# An antibody Fv against Marivirga CheD

The target is the probable chemoreceptor glutamine deamidase CheD from Marivirga.

Target sequence (residues unprefixed): MEMLELILKEHFVHPGMLRVSRFKEIIWTVLGSCVAVVLHDKENKYSGMNHFMLPYWNQKDAPTEMYGDIATERLIKKFEAMGSKIENLEARIVGGSEQINKTFEIGKKNVAVAEKILSTYKIKVVGRQTGGASGRKLKLLTHSGKLFIKNLN

Starting Fv (heavy chain H: and light chain L:, each numbered sequentially): VH: QVQLVQSGAEVKKPGSSVKVSCRASGGTSRISFVSWVRQAPGQGLEWMGGIFLNQGYTHYAQKFQGRVTITADASTSTAYMELSSLRSEDTAVYYCARLDYYPRRKDEPKPVQIHYWGQGTLVTVSS VL: AIRMTQSPSSVSASVGDRVTITCRASQSIANMLAWYQQKPGKAPKLLIYSASSLQSGVPSRFSGSGSGTDFTLTISSLQPEDFATYYCQQLISDPYTFGPGTKVDIK

Structure prediction before any mutation:
Amino acid sequence: MEMLELILKEHFVHPGMLRVSRFKEIIWTVLGSCVAVVLHDKENKYSGMNHFMLPYWNQKDAPTEMYGDIATERLIKKFEAMGSKIENLEARIVGGSEQINKTFEIGKKNVAVAEKILSTYKIKVVGRQTGGASGRKLKLLTHSGKLFIKNLN
Amino acid sequence: QVQLVQSGAEVKKPGSSVKVSCRASGGTSRISFVSWVRQAPGQGLEWMGGIFLNQGYTHYAQKFQGRVTITADASTSTAYMELSSLRSEDTAVYYCARLDYYPRRKDEPKPVQIHYWGQGTLVTVSS
Amino acid sequence: AIRMTQSPSSVSASVGDRVTITCRASQSIANMLAWYQQKPGKAPKLLIYSASSLQSGVPSRFSGSGSGTDFTLTISSLQPEDFATYYCQQLISDPYTFGPGTKVDIK
Repeated sequence: MEMLELILKEHFVHPGMLRVSRFKEIIWTVLGSCVAVVLHDKENKYSGMNHFMLPYWNQKDAPTEMYGDIATERLIKKFEAMGSKIENLEARIVGGSEQINKTFEIGKKNVAVAEKILSTYKIKVVGRQTGGASGRKLKLLTHSGKLFIKNLN
Repeated sequence: QVQLVQSGAEVKKPGSSVKVSCRASGGTSRISFVSWVRQAPGQGLEWMGGIFLNQGYTHYAQKFQGRVTITADASTSTAYMELSSLRSEDTAVYYCARLDYYPRRKDEPKPVQIHYWGQGTLVTVSS
Repeated sequence: AIRMTQSPSSVSASVGDRVTITCRASQSIANMLAWYQQKPGKAPKLLIYSASSLQSGVPSRFSGSGSGTDFTLTISSLQPEDFATYYCQQLISDPYTFGPGTKVDIK
């Protein structure tokens, strides 16, 4: 009797959303000038990501995961609430493709806010796939933290 | 409730510039993205770029970089598109389209994206 | 950029016919697809958002389906006022590209 093949559930992360999962699944998204921060807990073997469009919260609107500082801090806090220690977290930063307009380079600013928040929490950034002219599709295997990135040309 | 009213038609000579306005009234979202979309006679819709009205961040299609400038005045809820170095092939109807983002609730199943269109602005480029 | 295609480029159909229009993305866009109707001389009008959700005020004969790369707009019983060009648009990442359009002629 042959074993049934398991098909991993795939979960898309919309702009302004985040997902953290202890289940073995795939979390995926697509990025242009937007940025995803990917966190992996090496000790507890689980992962999550966000997807944000705007750099810093302006403190006038409701604080949402559309803003990179809010989204990145909430992602970190979600891991802590699920029992992670900060020292066991590794980060990857993906996205932030550049538009060749000199005014308000949103991709670079989105990457910069992710870097700043992660640095503030002393979380090690182990990989960066940022900038450039191409959009990106990424898939995260939540159990291993393995990240597959494809450039969109 | 959301209404986008664009400036009137313009006739321009090659090499000049045009600036089209789009006044967005109504709506409650502080995160509003205004796109500019053009349509040459007999052709399809072409996304040019956009701006977050209140935050001022811009996005541009690569084809238009260097010739298009998109700006906004948050106090009047007005977006602007300026296209320079006009050519006859820039003759088109120019539309603005507005997408509002609302804060998501955990238990809310519906999407937060809404589309509104301006009436269009005909720009004719002829010698 | 994500390339969008539509099929057919045009269709002639009679009042009462079922009309199906397809849209294909060059890579997965989840359900982040909108459908628009545009009549001559008019701005586009939103019909369907999030691939399958009917915009308020749009007749129930319009429906959308699909996810990933393949999407369908269906008009279950074509009416004279449905003579228009139909566009899809992906909204997953900038640049937010449109399909080339499908012209529906009544006859």

All structures and outcomes here are computed predictions, untested by experiment.

## Heavy-chain loops around Leu54 and Asp61

The first design combines H:Ile31 to Pro with H:Gln55 to His. Predicted binding is diminished relative to the start. H:Ile31 rests against Leu54, Met66 and Tyr67, whereas proline reaches only Met66. The histidine preserves the glutamine's hydrogen bonds to Asp61 and Tyr67, so lost hydrophobic coverage is the likelier cause.

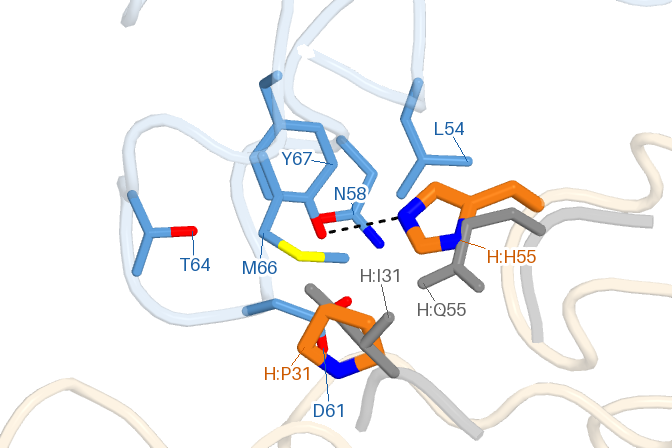
H:Ile31 to Pro and H:Gln55 to His near Leu54, Asp61, Met66 and Tyr67, with old side chains gray, new ones orange and target residues blue. Each close-up shows one of several predicted models, with close polar atoms joined by dashes; the text follows the consensus of the predictions, so the two can differ.

The variant with H:Gln55 to Leu, H:Thr58 to Lys and L:Ser93 to Gln is predicted to be a far weaker binder than the working design, still the starting Fv. Leucine cannot form the hydrogen bonds of H:Gln55, but the variant has no reliable placement on CheD, leaving that explanation tentative.

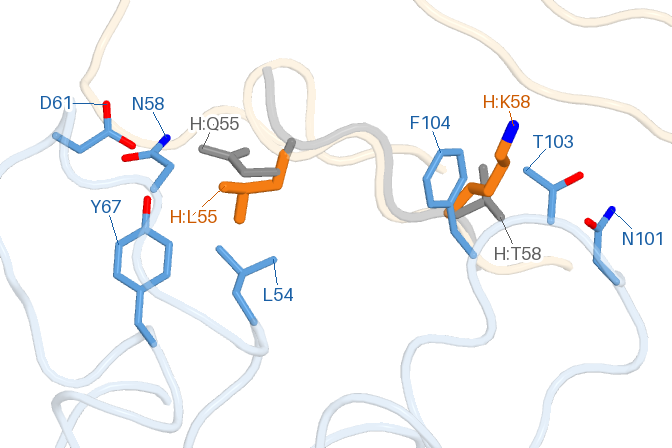
H:Gln55 to Leu and H:Thr58 to Lys, overlaid on the earlier pose near Asp61, Tyr67 and Phe104.

Mutating H:Arg30 to Lys, L:Asn31 to Ile and L:Ser93 to Gly severely compromises modelled affinity. Lysine stays beside Asp61 but loses the salt bridge, despite keeping the charge. Light-chain contacts with Trp28, His14 and the Ser33 backbone also disappear, so the damage may be shared.

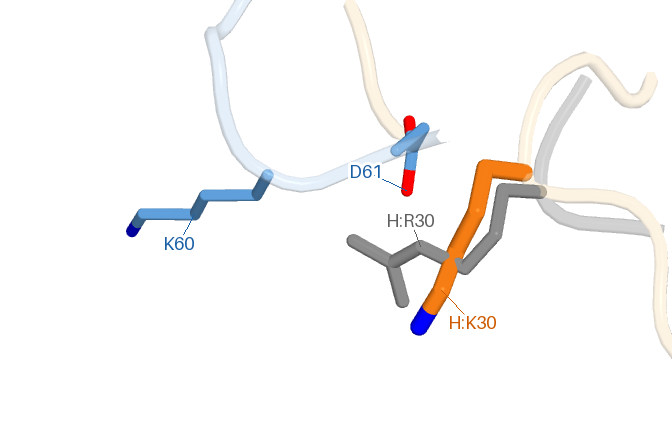
H:Arg30 to Lys beside Lys60 and Asp61.

With H:Arg30 to Tyr and H:Arg104 to Pro, computed affinity comes out far behind the working design. No dependable binding geometry emerges. Tyrosine cannot replace the salt bridge to Asp61, and proline may distort CDR-H3.

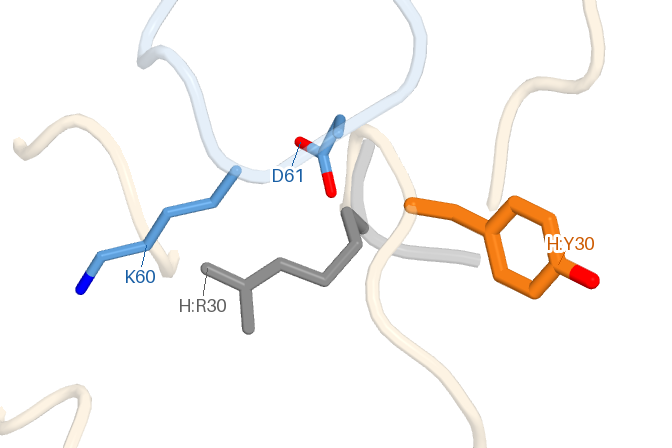
H:Arg30 to Tyr beside Lys60 and Asp61.

## The surfaces around Phe12 and Ser33

Here L:Met32 to Val and L:Tyr96 to Val are examined. Predicted binding is reduced. The long methionine spans Phe12, His14 and Pro15, while valine, apparently too short, retains only Phe12. The glancing contact of L:Tyr96 with Met53 also goes, along with hydrogen bonds elsewhere to Tyr67 and Ser33.

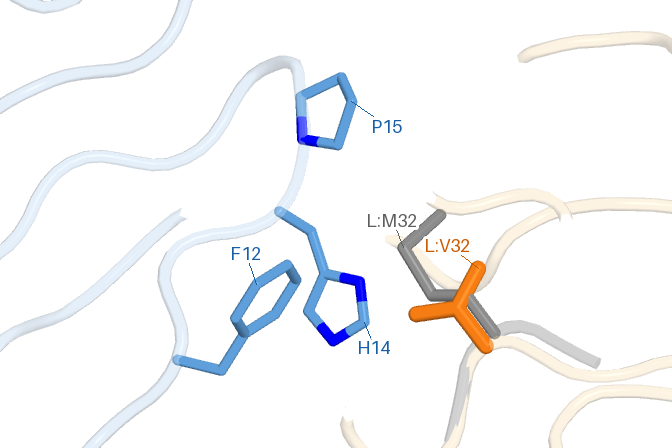
L:Met32 to Val with Phe12, His14 and Pro15.

The design carrying H:Gly56 to Val, H:His59 to Thr and H:Tyr101 to Val is expected to bind far more weakly than the working design. H:His59 originally hydrogen-bonds to Ser33, and H:Tyr101 lies against Met53 and Met66. Shorter side chains may miss these partners, although the variant's pose is too uncertain to tell.

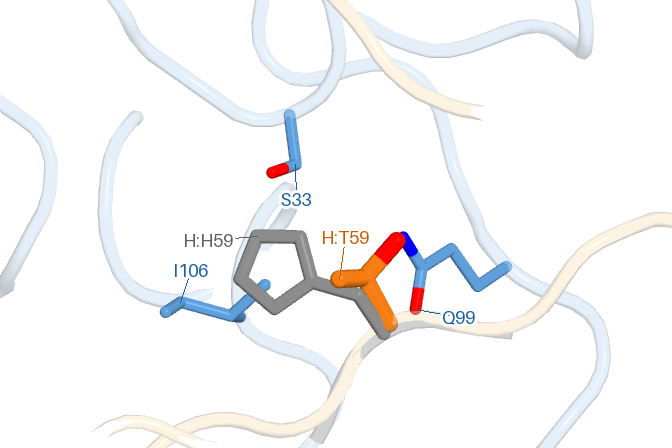
H:His59 to Thr, superimposed on the earlier pose near Ser33, Gln99 and Ile106.

Together, H:Ser29 to Arg, L:Asn31 to Asp and L:Asp94 to Phe boost predicted affinity. L:Phe94 trades hydrogen bonds with Ser33 and Gln99 for packing against Met53, whose sulfur-containing side chain suits an aromatic ring. L:Asp31 gains a hydrogen bond to His14, while H:Arg29 only grazes Lys60, Asp61 and Ala62. Their contributions cannot be separated, and all three enter the working design.

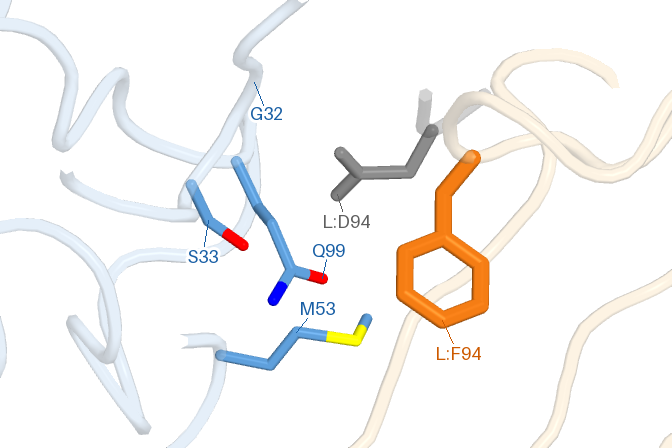
L:Asp94 to Phe among Gly32, Ser33, Met53 and Gln99.

With H:Ile114 to Lys and L:Ile92 to Val, modelled affinity comes out about even, and the working design stands. Neither residue at H:114 makes lasting contact with CheD. Valine keeps Val30 but gives up Phe12, suggesting some tolerance for a smaller hydrophobic group here.

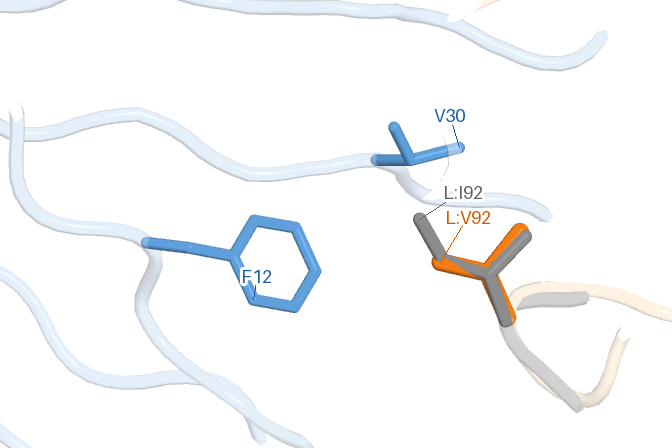
L:Ile92 to Val beside Phe12 and Val30.

## The Asp61 loop and His14

This design introduces H:Arg29 to Lys, H:Lys110 to Ser and L:Asp31 to Gly. Predicted binding is essentially unaffected, and none is retained. H:Lys29 skims the same loop as arginine, and H:Ser110 still meets His14. Glycine loses the hydrogen bond to His14, but new contacts to that histidine from the H:Pro111 backbone and H:Gln113 may compensate.

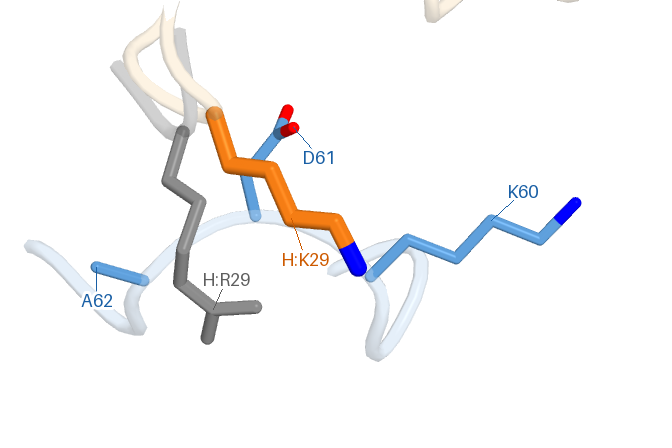
H:Arg29 to Lys near Lys60, Asp61 and Ala62.

The variant with H:Arg29 to Phe, H:Arg30 to Glu and L:Asp31 to Tyr is modelled as a much weaker binder than the working design. H:Arg30 now only brushes Asp61, so charge repulsion from glutamate is a more plausible cause than a broken salt bridge. L:Tyr31 exchanges the His14 hydrogen bond for contact with Phe12, and the binder shifts, losing packing at Thr64 and Pro15.

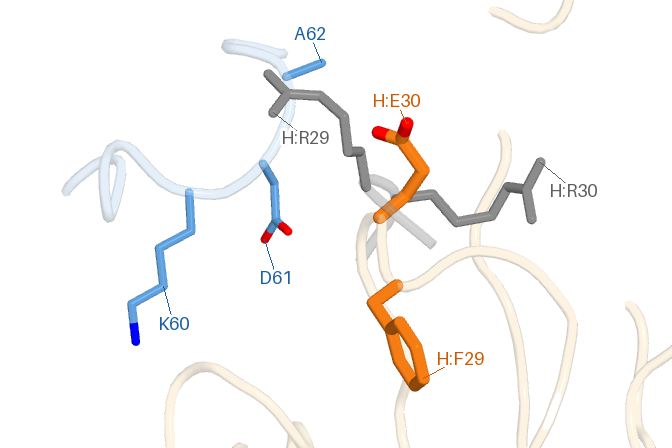
H:Arg29 to Phe and H:Arg30 to Glu near Lys60, Asp61 and Ala62.

## The strand at Val30 and Leu31

Mutating H:Phe33 to Leu and L:Ser93 to Leu raises computed affinity, and both join the working design. Where serine scarcely reaches Val30, L:Leu93 settles against both Val30 and Leu31. Position H:33 has no persistent target contact before or after. Added hydrophobic burial is therefore the likely explanation, though an indirect heavy-chain effect remains possible.

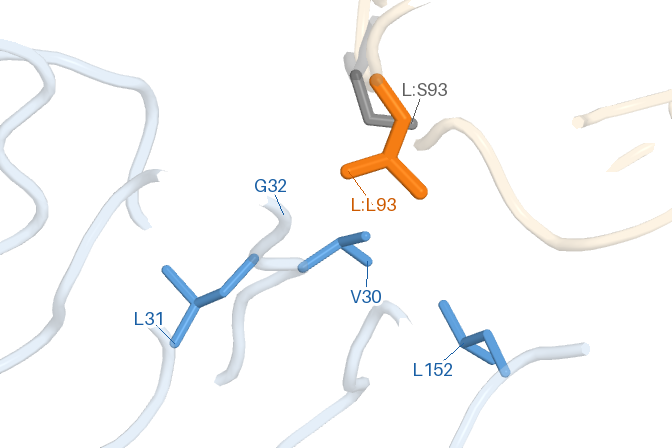
L:Ser93 to Leu with Val30, Leu31, Gly32 and Leu152.

## Heavy-chain contacts around Met53 and Met66

With H:Tyr101 to Arg and L:Asp31 to Ser, predicted affinity falls behind the working design. Arginine retains Met66 but loses Met53, and its charge probably suits this nonpolar pair less well than a ring does. Serine also forfeits the hydrogen bond to His14.

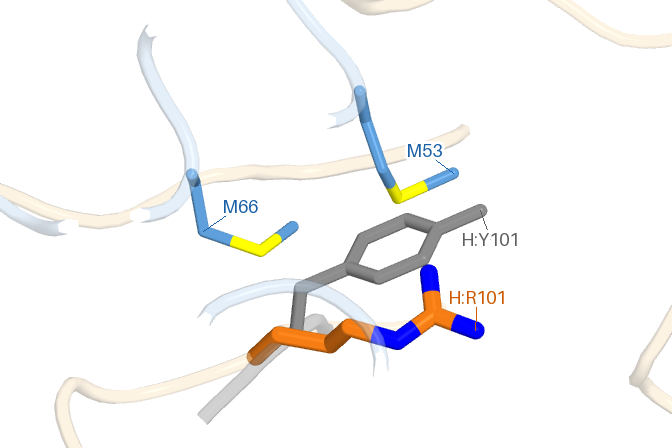
H:Tyr101 to Arg beside Met53 and Met66.

Here the mutations are H:Arg29 to Gln, H:Tyr57 to Trp and H:Tyr101 to Met. Modelled binding is greatly diminished. Tryptophan keeps Pro55, Ile106 and Lys109 but loses Leu54, while methionine holds Met53 without Met66. H:Gln29 makes no stable contact, and the hydrogen bond from H:Gln55 to Asp61 disappears. These losses may add up.

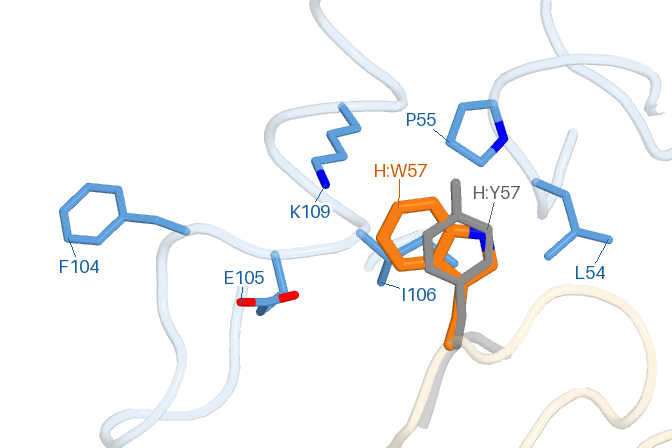
H:Tyr57 to Trp among Leu54, Pro55, Ile106 and Lys109.

The variant with H:Pro103 to Val and H:Arg104 to Lys is little different from the working design in predicted binding, and is not adopted. Contacts from proline to Thr64 and from arginine to Met17 vanish. Either they contribute little, or a new backbone hydrogen bond between H:Arg29 and Ala62 offsets them.

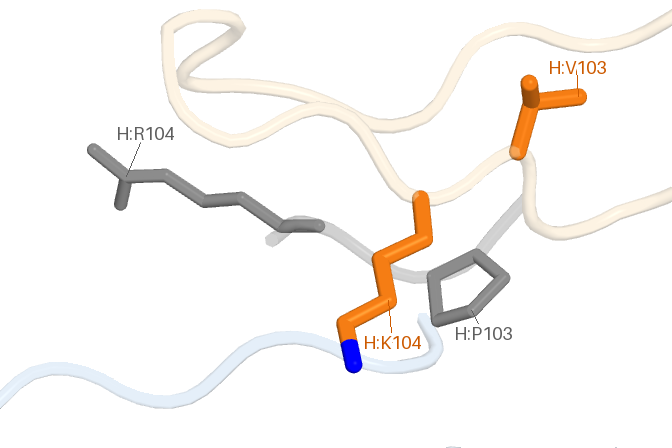
H:Pro103 to Val and H:Arg104 to Lys, with the old binder overlaid on the new pose and no target residue near enough to draw.

## The interface as a whole

The best design carries H:Ser29 to Arg, H:Phe33 to Leu, L:Asn31 to Asp, L:Ser93 to Leu and L:Asp94 to Phe. It is predicted to bind far better than the start, with a confidently modelled interface.

Final sequence: VH: QVQLVQSGAEVKKPGSSVKVSCRASGGTRRISLVSWVRQAPGQGLEWMGGIFLNQGYTHYAQKFQGRVTITADASTSTAYMELSSLRSEDTAVYYCARLDYYPRRKDEPKPVQIHYWGQGTLVTVSS VL: AIRMTQSPSSVSASVGDRVTITCRASQSIADMLAWYQQKPGKAPKLLIYSASSLQSGVPSRFSGSGSGTDFTLTISSLQPEDFATYYCQQLILFPYTFGPGTKVDIK

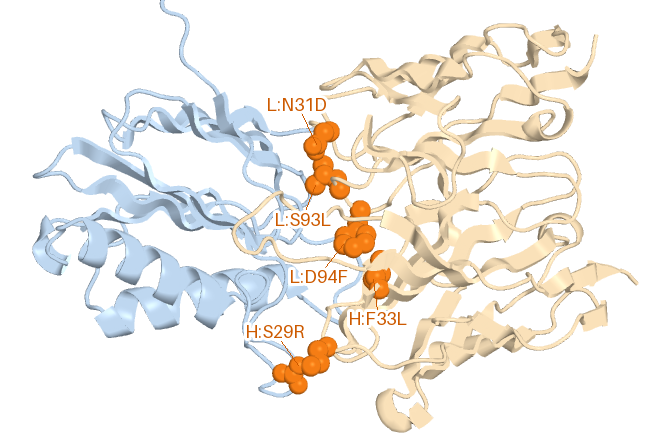
The final complex, with CheD pale blue, the binder pale orange and side chains that differ from the start as orange spheres.

The predictions favor hydrophobic coverage of two surfaces. On one, H:Ile31 and the aromatic H:Phe52, H:Tyr57 and H:Tyr101 cover the region around Met53, Leu54 and Met66, with H:Gln55 supplying hydrogen bonds to Asp61 and Tyr67. On the other, the long L:Met32 spans Phe12, His14 and Pro15, while aliphatic L:Ile92 and L:Leu93 cover Val30 and its neighbors.

L:Asp31 and L:Phe94 belong to a favored combination, although the aspartate's hydrogen bond appears replaceable and the phenylalanine is not among the final model's main contacts. Positions H:103, H:104 and H:114 tolerate the substitutions tried.

Because every design combines mutations, the warnings are inferences. The predictions disfavor replacing H:Arg30 near Asp61, exchanging the tyrosines at H:57 and H:101, removing hydrogen-bonding ability at H:55, and shortening the reach of H:Ile31 or L:Met32.